# Shaping a minibinder against a Labedella oxidase family protein

The target was a pyridoxamine 5'-phosphate oxidase family protein from Labedella, possibly just one domain of it: MSIDRVAATTAPTSPIGAPAAAMGRHRTGRAELFLTWIDPIITGSLVTPSGLALGNAGRRTARSVVVDVPNGPQIAVDRLRRNGRIVVASLQEPGSVAAVVAVGTVFVDWTDHHGQNRSAWLRVPPLPSRFRANA

The starting design was a 63-residue minibinder: MYEEFERHFRLIVLNEEWEKAKAEVRRLALELVAEGYEVDVDAENDPGGPYGNIDITIKRLPR

Predicted complex (target, then binder):
């Protein structure tokens, strides 16, 4: 099956003289966003609820992060740093986890460290048995 | 039924059409997920450029 419905892939045909130097200095790593189920995190008086979280496994911060949960609230944060987490569906919010599990996908927009707009649809990982109603 | 299915698409999209194209892909992907497909989308554009890319992978794994 052909997947090449794109009209033309073109290599850049014009050499751009001097302007590209800045790109070489900032090309190490990237943000790598993923979904994971987390247990509650308690730091002093701050409690992060259990549920589905968006994490960043990459070496770069994702900026202007917007998470769109279909039929749920839109969640926005200024940045998601390496090893950071944002709760996108909390077990403490009625029906929140069931909604994301039913859809199975979360849509994320962010700006990368080069200023490019990035978007990804992330699959919701299987719900761990520890989060199901006790049988 | 035990059928494996996997296809990959790359769309090159004008930046002027970017938000509309993303919305259309989202609608399609939600329909496919409802039909039992796994759909992954990775989109990238440079706001200063003329084009962006939307990469779509559609799978149906055996059950």
């Amino acid at each position: 099956m052909s997947i090449d419905r794109v009209a033309a892939t073109t290599a850049p045909t014009s050499p751009i003289g001097a302007p590209a130097a800045a790109m070489g200095r900032h090309r190490t790593g990237r943000a790598e966003l993923f979904l994971t189920w987390i247990d509650p995190i308690i730091t002093g008086s701050l409690v992060t609820p259990s549920g589905l979280a968006l994490g960043n496994a990459g070496r770069r911060t994702a900026r202007s992060v917007v998470v769109d949960v279909p039929n749920g609230p839109q969640i926005a944060v200024d940045r998601l740093r390496r090893n950071g987490r944002i709760v996108v569906a909390s077990l403490q919010e009625p029906g929140s986890v069931a909604a994301v599990v039913a859809v199975g996908t979360v849509f994320v927009d962010w700006t990368d460290h080069h200023g490019q707009n990035r978007s990804a649809w992330l699959r919701v990982p299987p719900l761990p048995s520890r989060f199901r109603a006790n049988a | 039924m035990y059928e494996e299915f996997e296809r990959h698409f790359r769309l090159i999209v004008l930046n002027e059409e970017w938000e509309k194209a993303k919305a259309e892909v989202r609608r399609l992907a939600l329909e496919l997920v409802a039909e039992g497909y796994e759909v992954d989308v990775d989109a990238e554009n440079d706001p200063g450029g003329p084009y962006g890319n939307i990469d779509i992978t559609i799978k149906r794994l055996p059950r």

The site took in the target's N-terminal helix, strands carrying D68 and much of the stretch from T105 to R123, and nearby residues such as P70 and V103. All the structures and binding outcomes here were computed, and none was measured.

Each mutant was made from, and compared with, the best design so far, called the parent. Mutations are always in the binder. The first parent, the starting design, could not be placed reliably on the target.

## Mutant 1

With A29→E + E38→F + V41→P, predicted affinity fell below the parent's. The mutations put a charge in the binder's helix, and an aromatic ring and a proline in its second strand. Proline lacks the amide hydrogen used in strand pairing, but neither design docked convincingly, so no contact explained the drop.

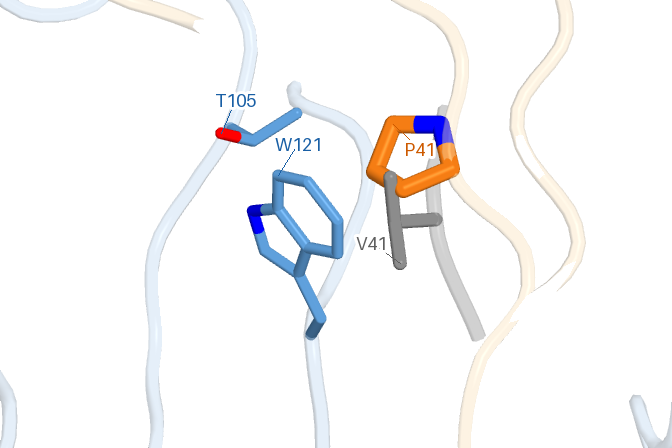
V41→P near target T105 and W121, with the old side chain gray, the new one orange and target residues blue. Only one of the repeated predictions is pictured each time, with dashes for its possible hydrogen bonds; the text follows the consensus of the predictions, so the two can differ.

## Mutant 2

The E38→M + A43→F + P47→V mutant, modelled with the target, seemed a weaker binder. Two greasy side chains went onto the second strand, and the following loop lost a proline. The added hydrophobic surface produced no settled binding mode, leaving the cause unclear.

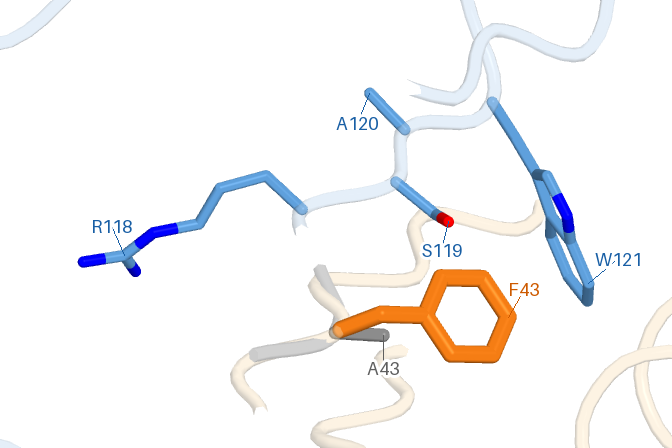
A43→F beside target R118, S119, A120 and W121.

## Mutant 3

Bearing A29→D + V33→Y, the binder was predicted to bind less strongly. These positions lay one helical turn apart. Aspartate is a poor helix former and tyrosine is far bulkier than valine, so either could have hurt, but the placement remained too uncertain to tell.

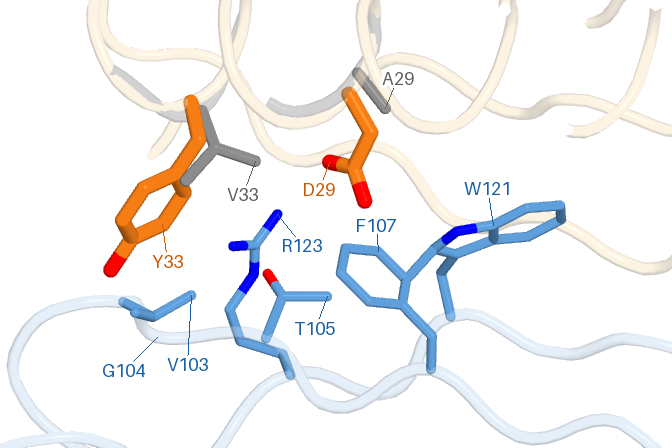
A29→D + V33→Y with target V103, T105, F107, W121 and R123.

## Mutant 4

The complex with R7→T + K22→S + E38→Y was computed to be looser than the parent's. Three charges disappeared, from the first strand, the helix and the second strand respectively. Again there was no dependable interface to interpret, and the starting design stayed the parent.

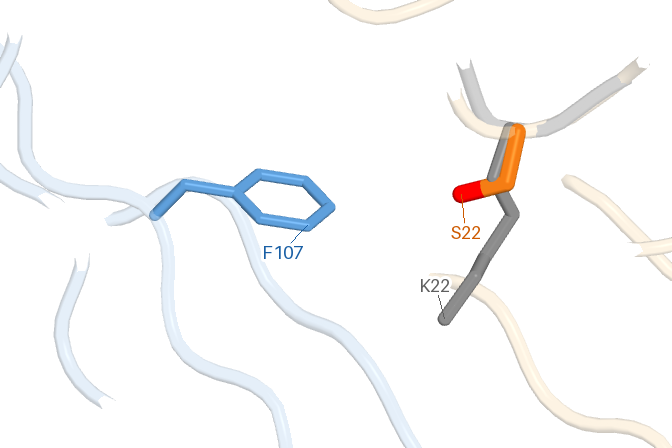
K22→S near target F107.

## Mutant 5

For A29→T + N45→Q + K59→R, predicted affinity improved, and a well-defined complex appeared. In the binder's helix, T29 rested against target W121. In the second strand, Q45 paired backbone to backbone with target N117 and made another hydrogen bond to it. R59, in the third strand, sat near target R123, an unpromising meeting of like charges.

The first two contacts looked the likelier contributors, although no mutation was tested alone. All three were carried forward in the new parent.

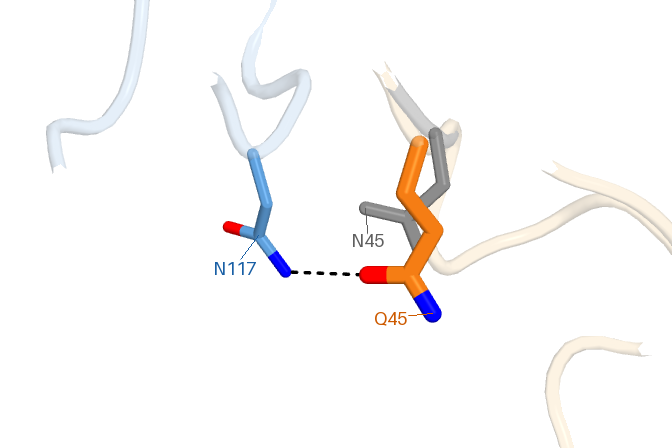
N45→Q beside target N117.

## Mutant 6

In the model, L11→E + L30→E seemed a far weaker binder and lost its defined position. L11, in the first strand, had made no consistent target contact, whereas helix residue L30 had lain against target P70 and F107. A carboxylate there would probably shed water without finding a partner, though a charge at 11 might also have disturbed the binder's fold.

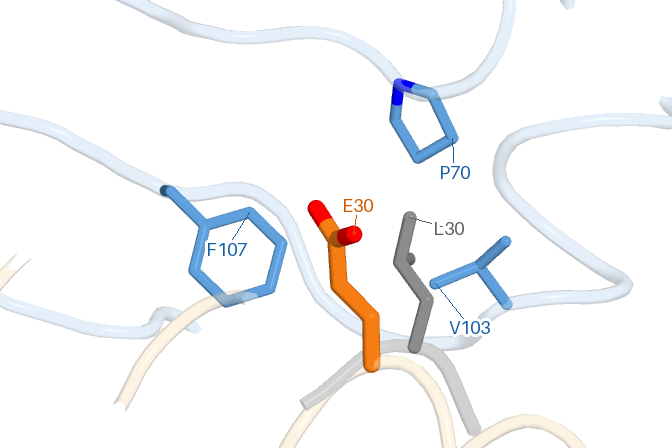
L30→E with target P70, V103 and F107.

## Mutant 7

Carrying D42→E + Q45→V, the binder was expected to hold the target far less strongly, and it no longer docked reliably. Both mutations hit the second strand, where D42 had formed a salt bridge with target R118 and Q45 had hydrogen bonded to target N117. Glutamate kept the charge but changed its reach, while valine offered no polar side chain. Either could have loosened the strand.

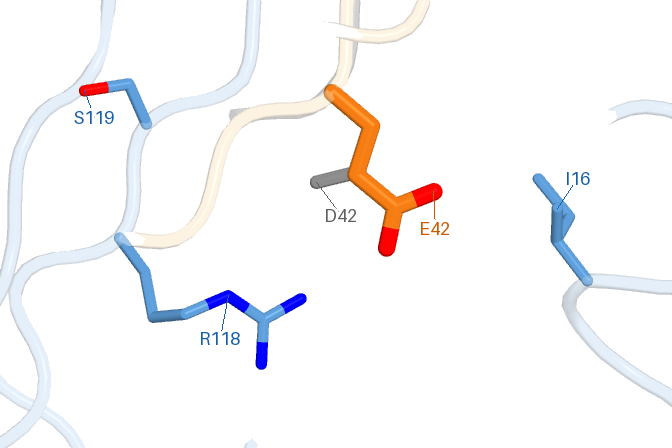
D42→E with target I16, R118 and S119.

## Mutant 8

The modelled complex with V33→H + D42→Q was less tight than the parent's, and its geometry became uncertain. V33 had only grazed target V103 and T105, where a polar ring may have fitted poorly. Glutamine at 42 could not preserve the salt bridge to target R118. Mutant 5 remained the parent.

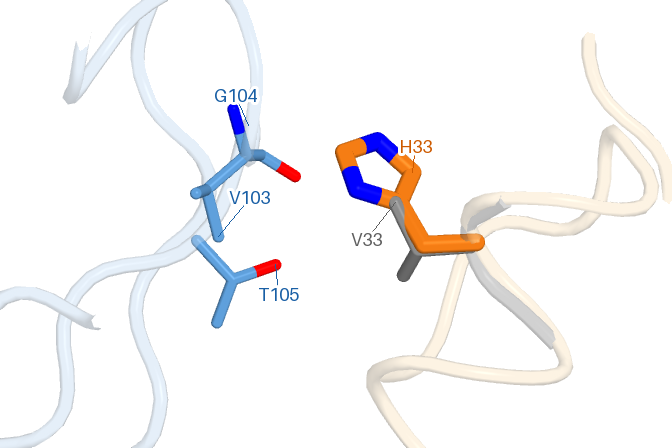
V33→H beside target V103, G104 and T105.

## Mutant 9

Predicted affinity rose with R26→K + V33→I, both in the helix. R26 had lain against target D68, F107 and W121 and formed a salt bridge with D68. Lysine kept that bridge and both aromatic contacts, while I33, like the valine, just brushed target V103 and T105.

The binder also shifted, and its T29 gained a hydrogen bond to target W121. The benefit may have come from this reseating more than from either side chain's own contacts. This mutant became the parent.

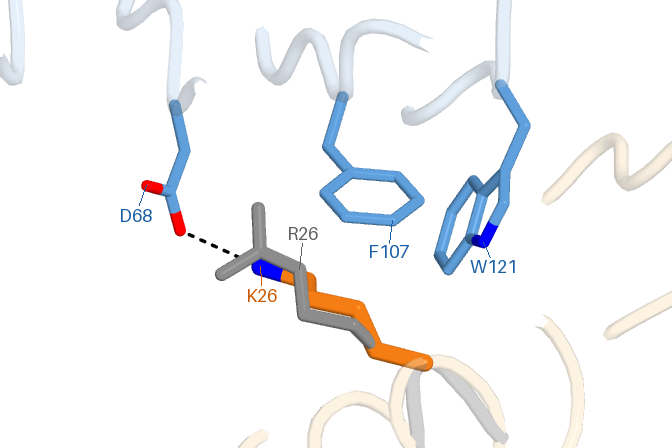
R26→K with target D68, F107 and W121.

## Mutant 10

Modelled against the target, I12→Y + D40→W + V41→Y looked a much weaker binder, with no trustworthy placement. I12 had lightly touched target V6, and D40 had formed a salt bridge with target R123. V41 had paired its backbone with target W121 and nestled against that residue. Three large rings probably crowded the interface or the binder's core, besides removing a charge pair.

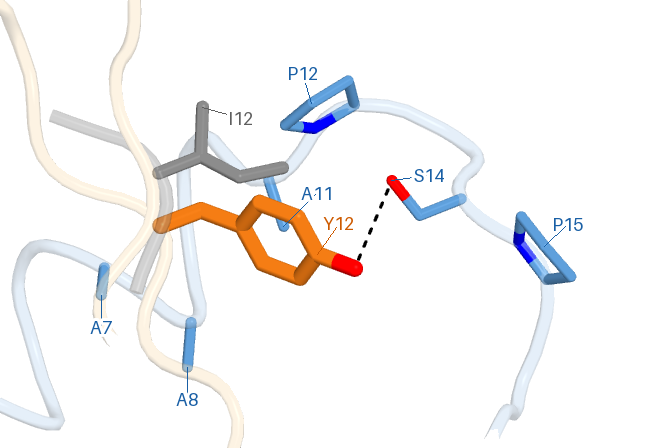
I12→Y near target A7, A11, P12 and S14.

## Mutant 11

With L11→A + L30→P + D42→Q, the binder was predicted to bind far less strongly and had no clear docking position. L11 had lacked a steady partner on the target, but L30 had covered target F107 and D42 had paired with target R118. Proline probably distorted the helix just as the strand lost its salt bridge, so both elements may have suffered.

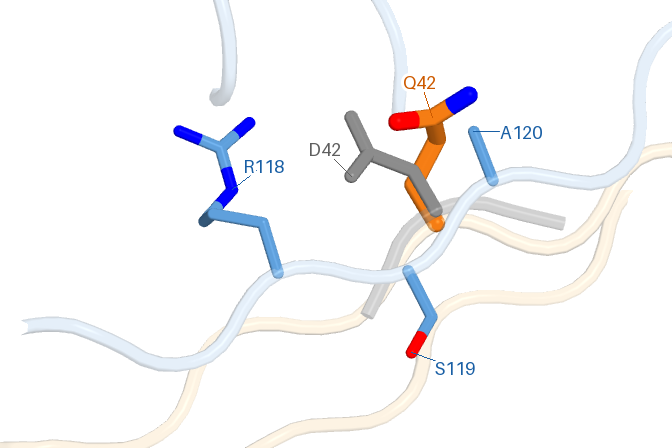
D42→Q beside target R118, S119 and A120.

## Mutant 12

The complex with L14→M + A43→L + D46→S was computed to be much looser, and its arrangement was unresolved. L14 had made no lasting target contact. A43 had sat against target S119, backbone bonded to backbone, where leucine may have been too large. In the following loop, D46 had leaned on target Q116 and shared a backbone hydrogen bond with it, which serine may have supported less well.

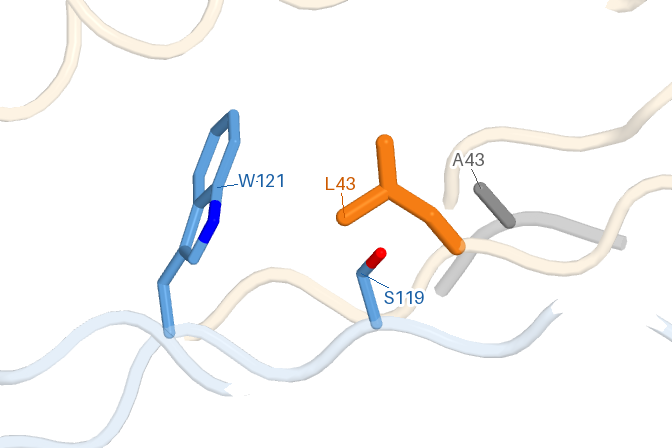
A43→L with target S119 and W121.

## Mutant 13

For H8→R + V25→L + T57→V, predicted affinity improved greatly, and the binder shifted again. Helix residue V25 had scarcely reached target W121, while the longer leucine settled against it, plausibly burying more of the indole ring.

Positions 8 and 57, in the first and third strands, had no persistent target contacts before or after, though they might have helped through the fold. L25 offered the most direct explanation but was never isolated. All three mutations passed into the new parent.

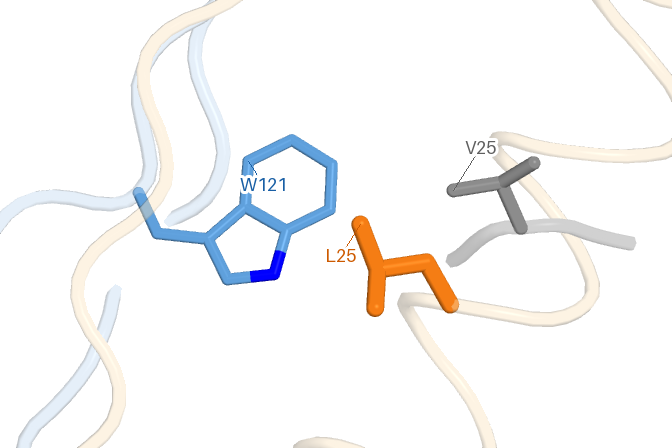
V25→L beside target W121.

## Mutant 14

The K26→R + Q45→E mutant appeared in the model to be a far weaker binder, and could not be placed with confidence. K26 had bridged to target D68 while lying on F107 and W121, and Q45 had hydrogen bonded to target N117. Arginine at 26 had been compatible with docking in mutant 5, so suspicion fell more on glutamate, which added a charge and lost glutamine's side-chain hydrogen bond donor.

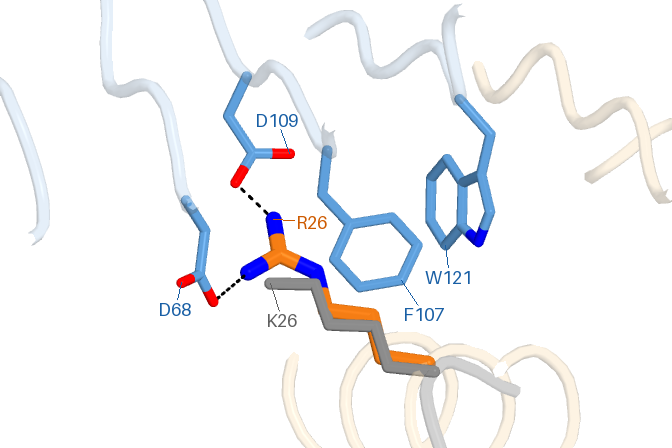
K26→R with target D68, F107, D109 and W121.

## Mutant 15

Bearing D40→P + D42→W + A43→E, the binder was expected to bind much less strongly, and the defined complex vanished. D40 by now only skimmed target W121 and R123, but proline there could have upset the strand. Tryptophan removed the salt bridge to target R118, and glutamate added bulk and charge where A43 had paired with the backbone of target S119.

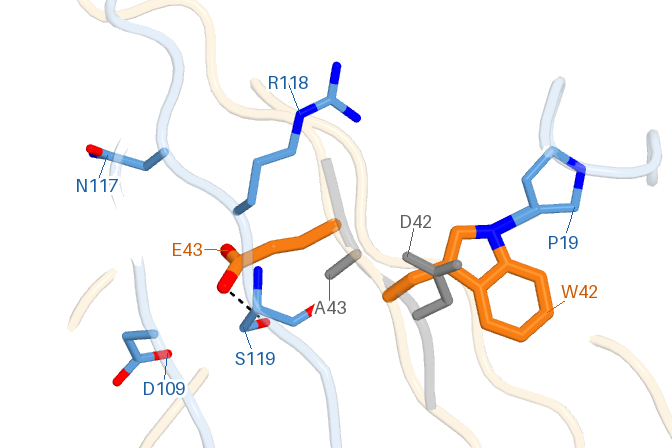
A43→E + D42→W with target D109, N117, R118 and S119.

## Mutant 16

The complex with K26→R + L30→M + E38→R was predicted to be less tight than the parent's, although it stayed well defined. R26 kept target D68 and F107 but lost W121. M30 kept target P70 and F107 and added V103. R38 still lay against target R123, but a salt bridge had become a pairing of like charges, the likeliest penalty.

Elsewhere, binder I33 and D46 lost their packing against target T105 and Q116, respectively. That R26 docked here also pointed toward Q45→E as the larger problem in mutant 14.

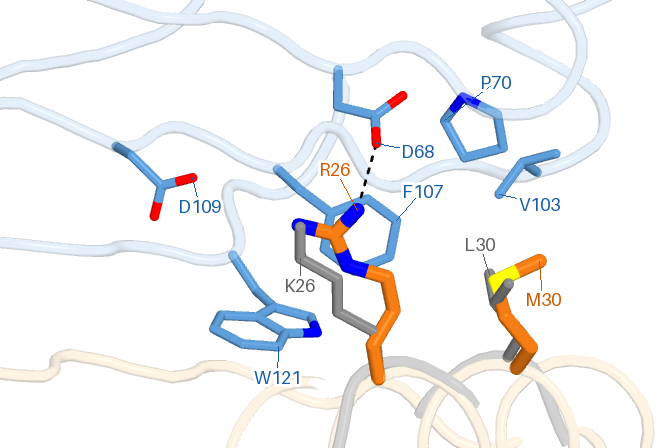
K26→R + L30→M with target D68, P70, V103, F107 and W121.

## Mutant 17

With E38→D + E44→L, predicted affinity was about the same as the parent's. The shorter D38 kept both the packing and the salt bridge with target R123. L44 lay against target Q116 and R118 as glutamate had, without the like charge near target D112. Any relief may have been offset by binder D46 losing its packing on target Q116. The parent was retained.

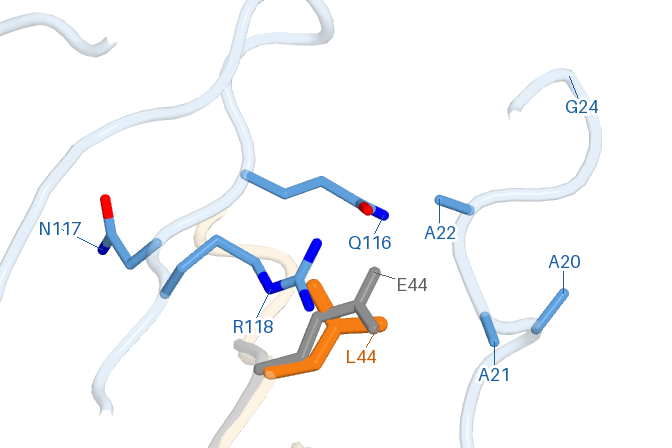
E44→L with target A21, A22, Q116, N117 and R118.

## Mutant 18

Modelled with the target, D42→H + Q45→E + D46→Y seemed a far weaker binder, with no reliable binding mode. The mutations replaced three neighbouring contact residues, partnered in the parent with target R118, N117 and Q116, respectively. Losing a salt bridge while adding a charge and a bulky ring probably undermined this end of the strand pairing.

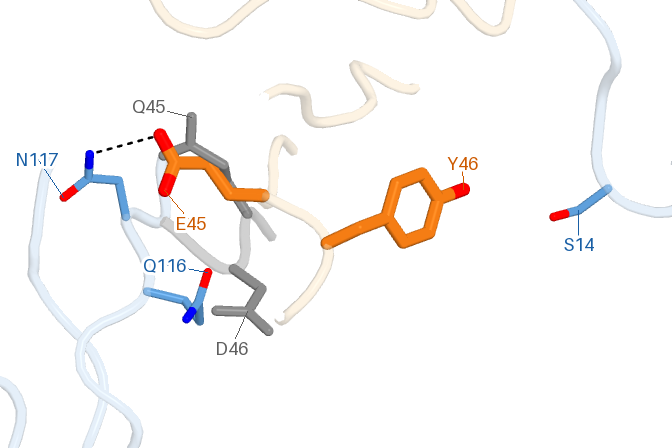
Q45→E + D46→Y with target S14, Q116 and N117.

## The final design

The best design was mutant 13: MYEEFERRFRLIVLNEEWEKAKAELKRLTLELIAEGYEVDVDAEQDPGGPYGNIDIVIRRLPR

It carried H8→R + V25→L + R26→K + A29→T + V33→I + N45→Q + T57→V + K59→R. It was predicted to bind far better than the starting design, through a confidently modelled interface.

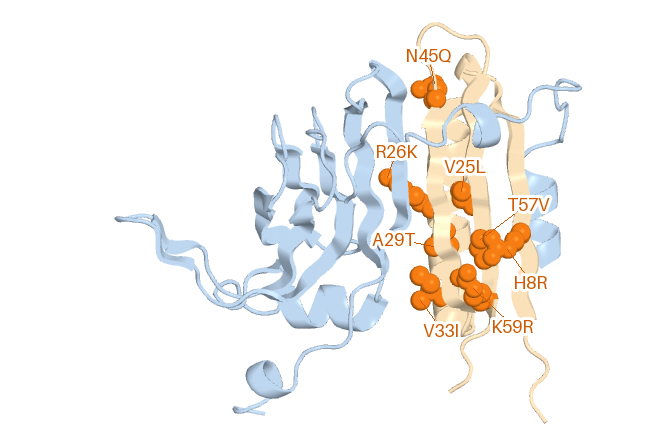
The final complex, with the target pale blue, the binder pale orange and side chains that differ from the start as orange spheres.

## What this target wants

The predictions favored a binder strand running antiparallel to the target's, with V41, A43 and Q45 pairing with target W121, S119 and N117, and D46 meeting target Q116. They favored compact side chains at 41 and 43, a neutral amide at 45, and acids at 38 and 42 facing target R123 and R118. Either acid served at 38, and 44 tolerated leucine. Every mutant that replaced D42, even with glutamate, was predicted to be worse, although each carried other mutations.

On the helix, the models favored leucine at 25 and threonine at 29 against target W121, and hydrophobic residues at 30 and 33 over target P70, F107 and T105. Lysines at 22 and 26 met target D109 and D68. The target's N-terminal helix was held by binder F5, F9, L11 and I58 against I3, V6 and T10, with binder L28 and E31 engaging R5.

Since mutations always came in groups, the cautions are inferences too. The predictions argued against prolines in the contacting helix or strand, bulky residues at 41 and 43, acids at 30 and 45, and a positive charge at 38.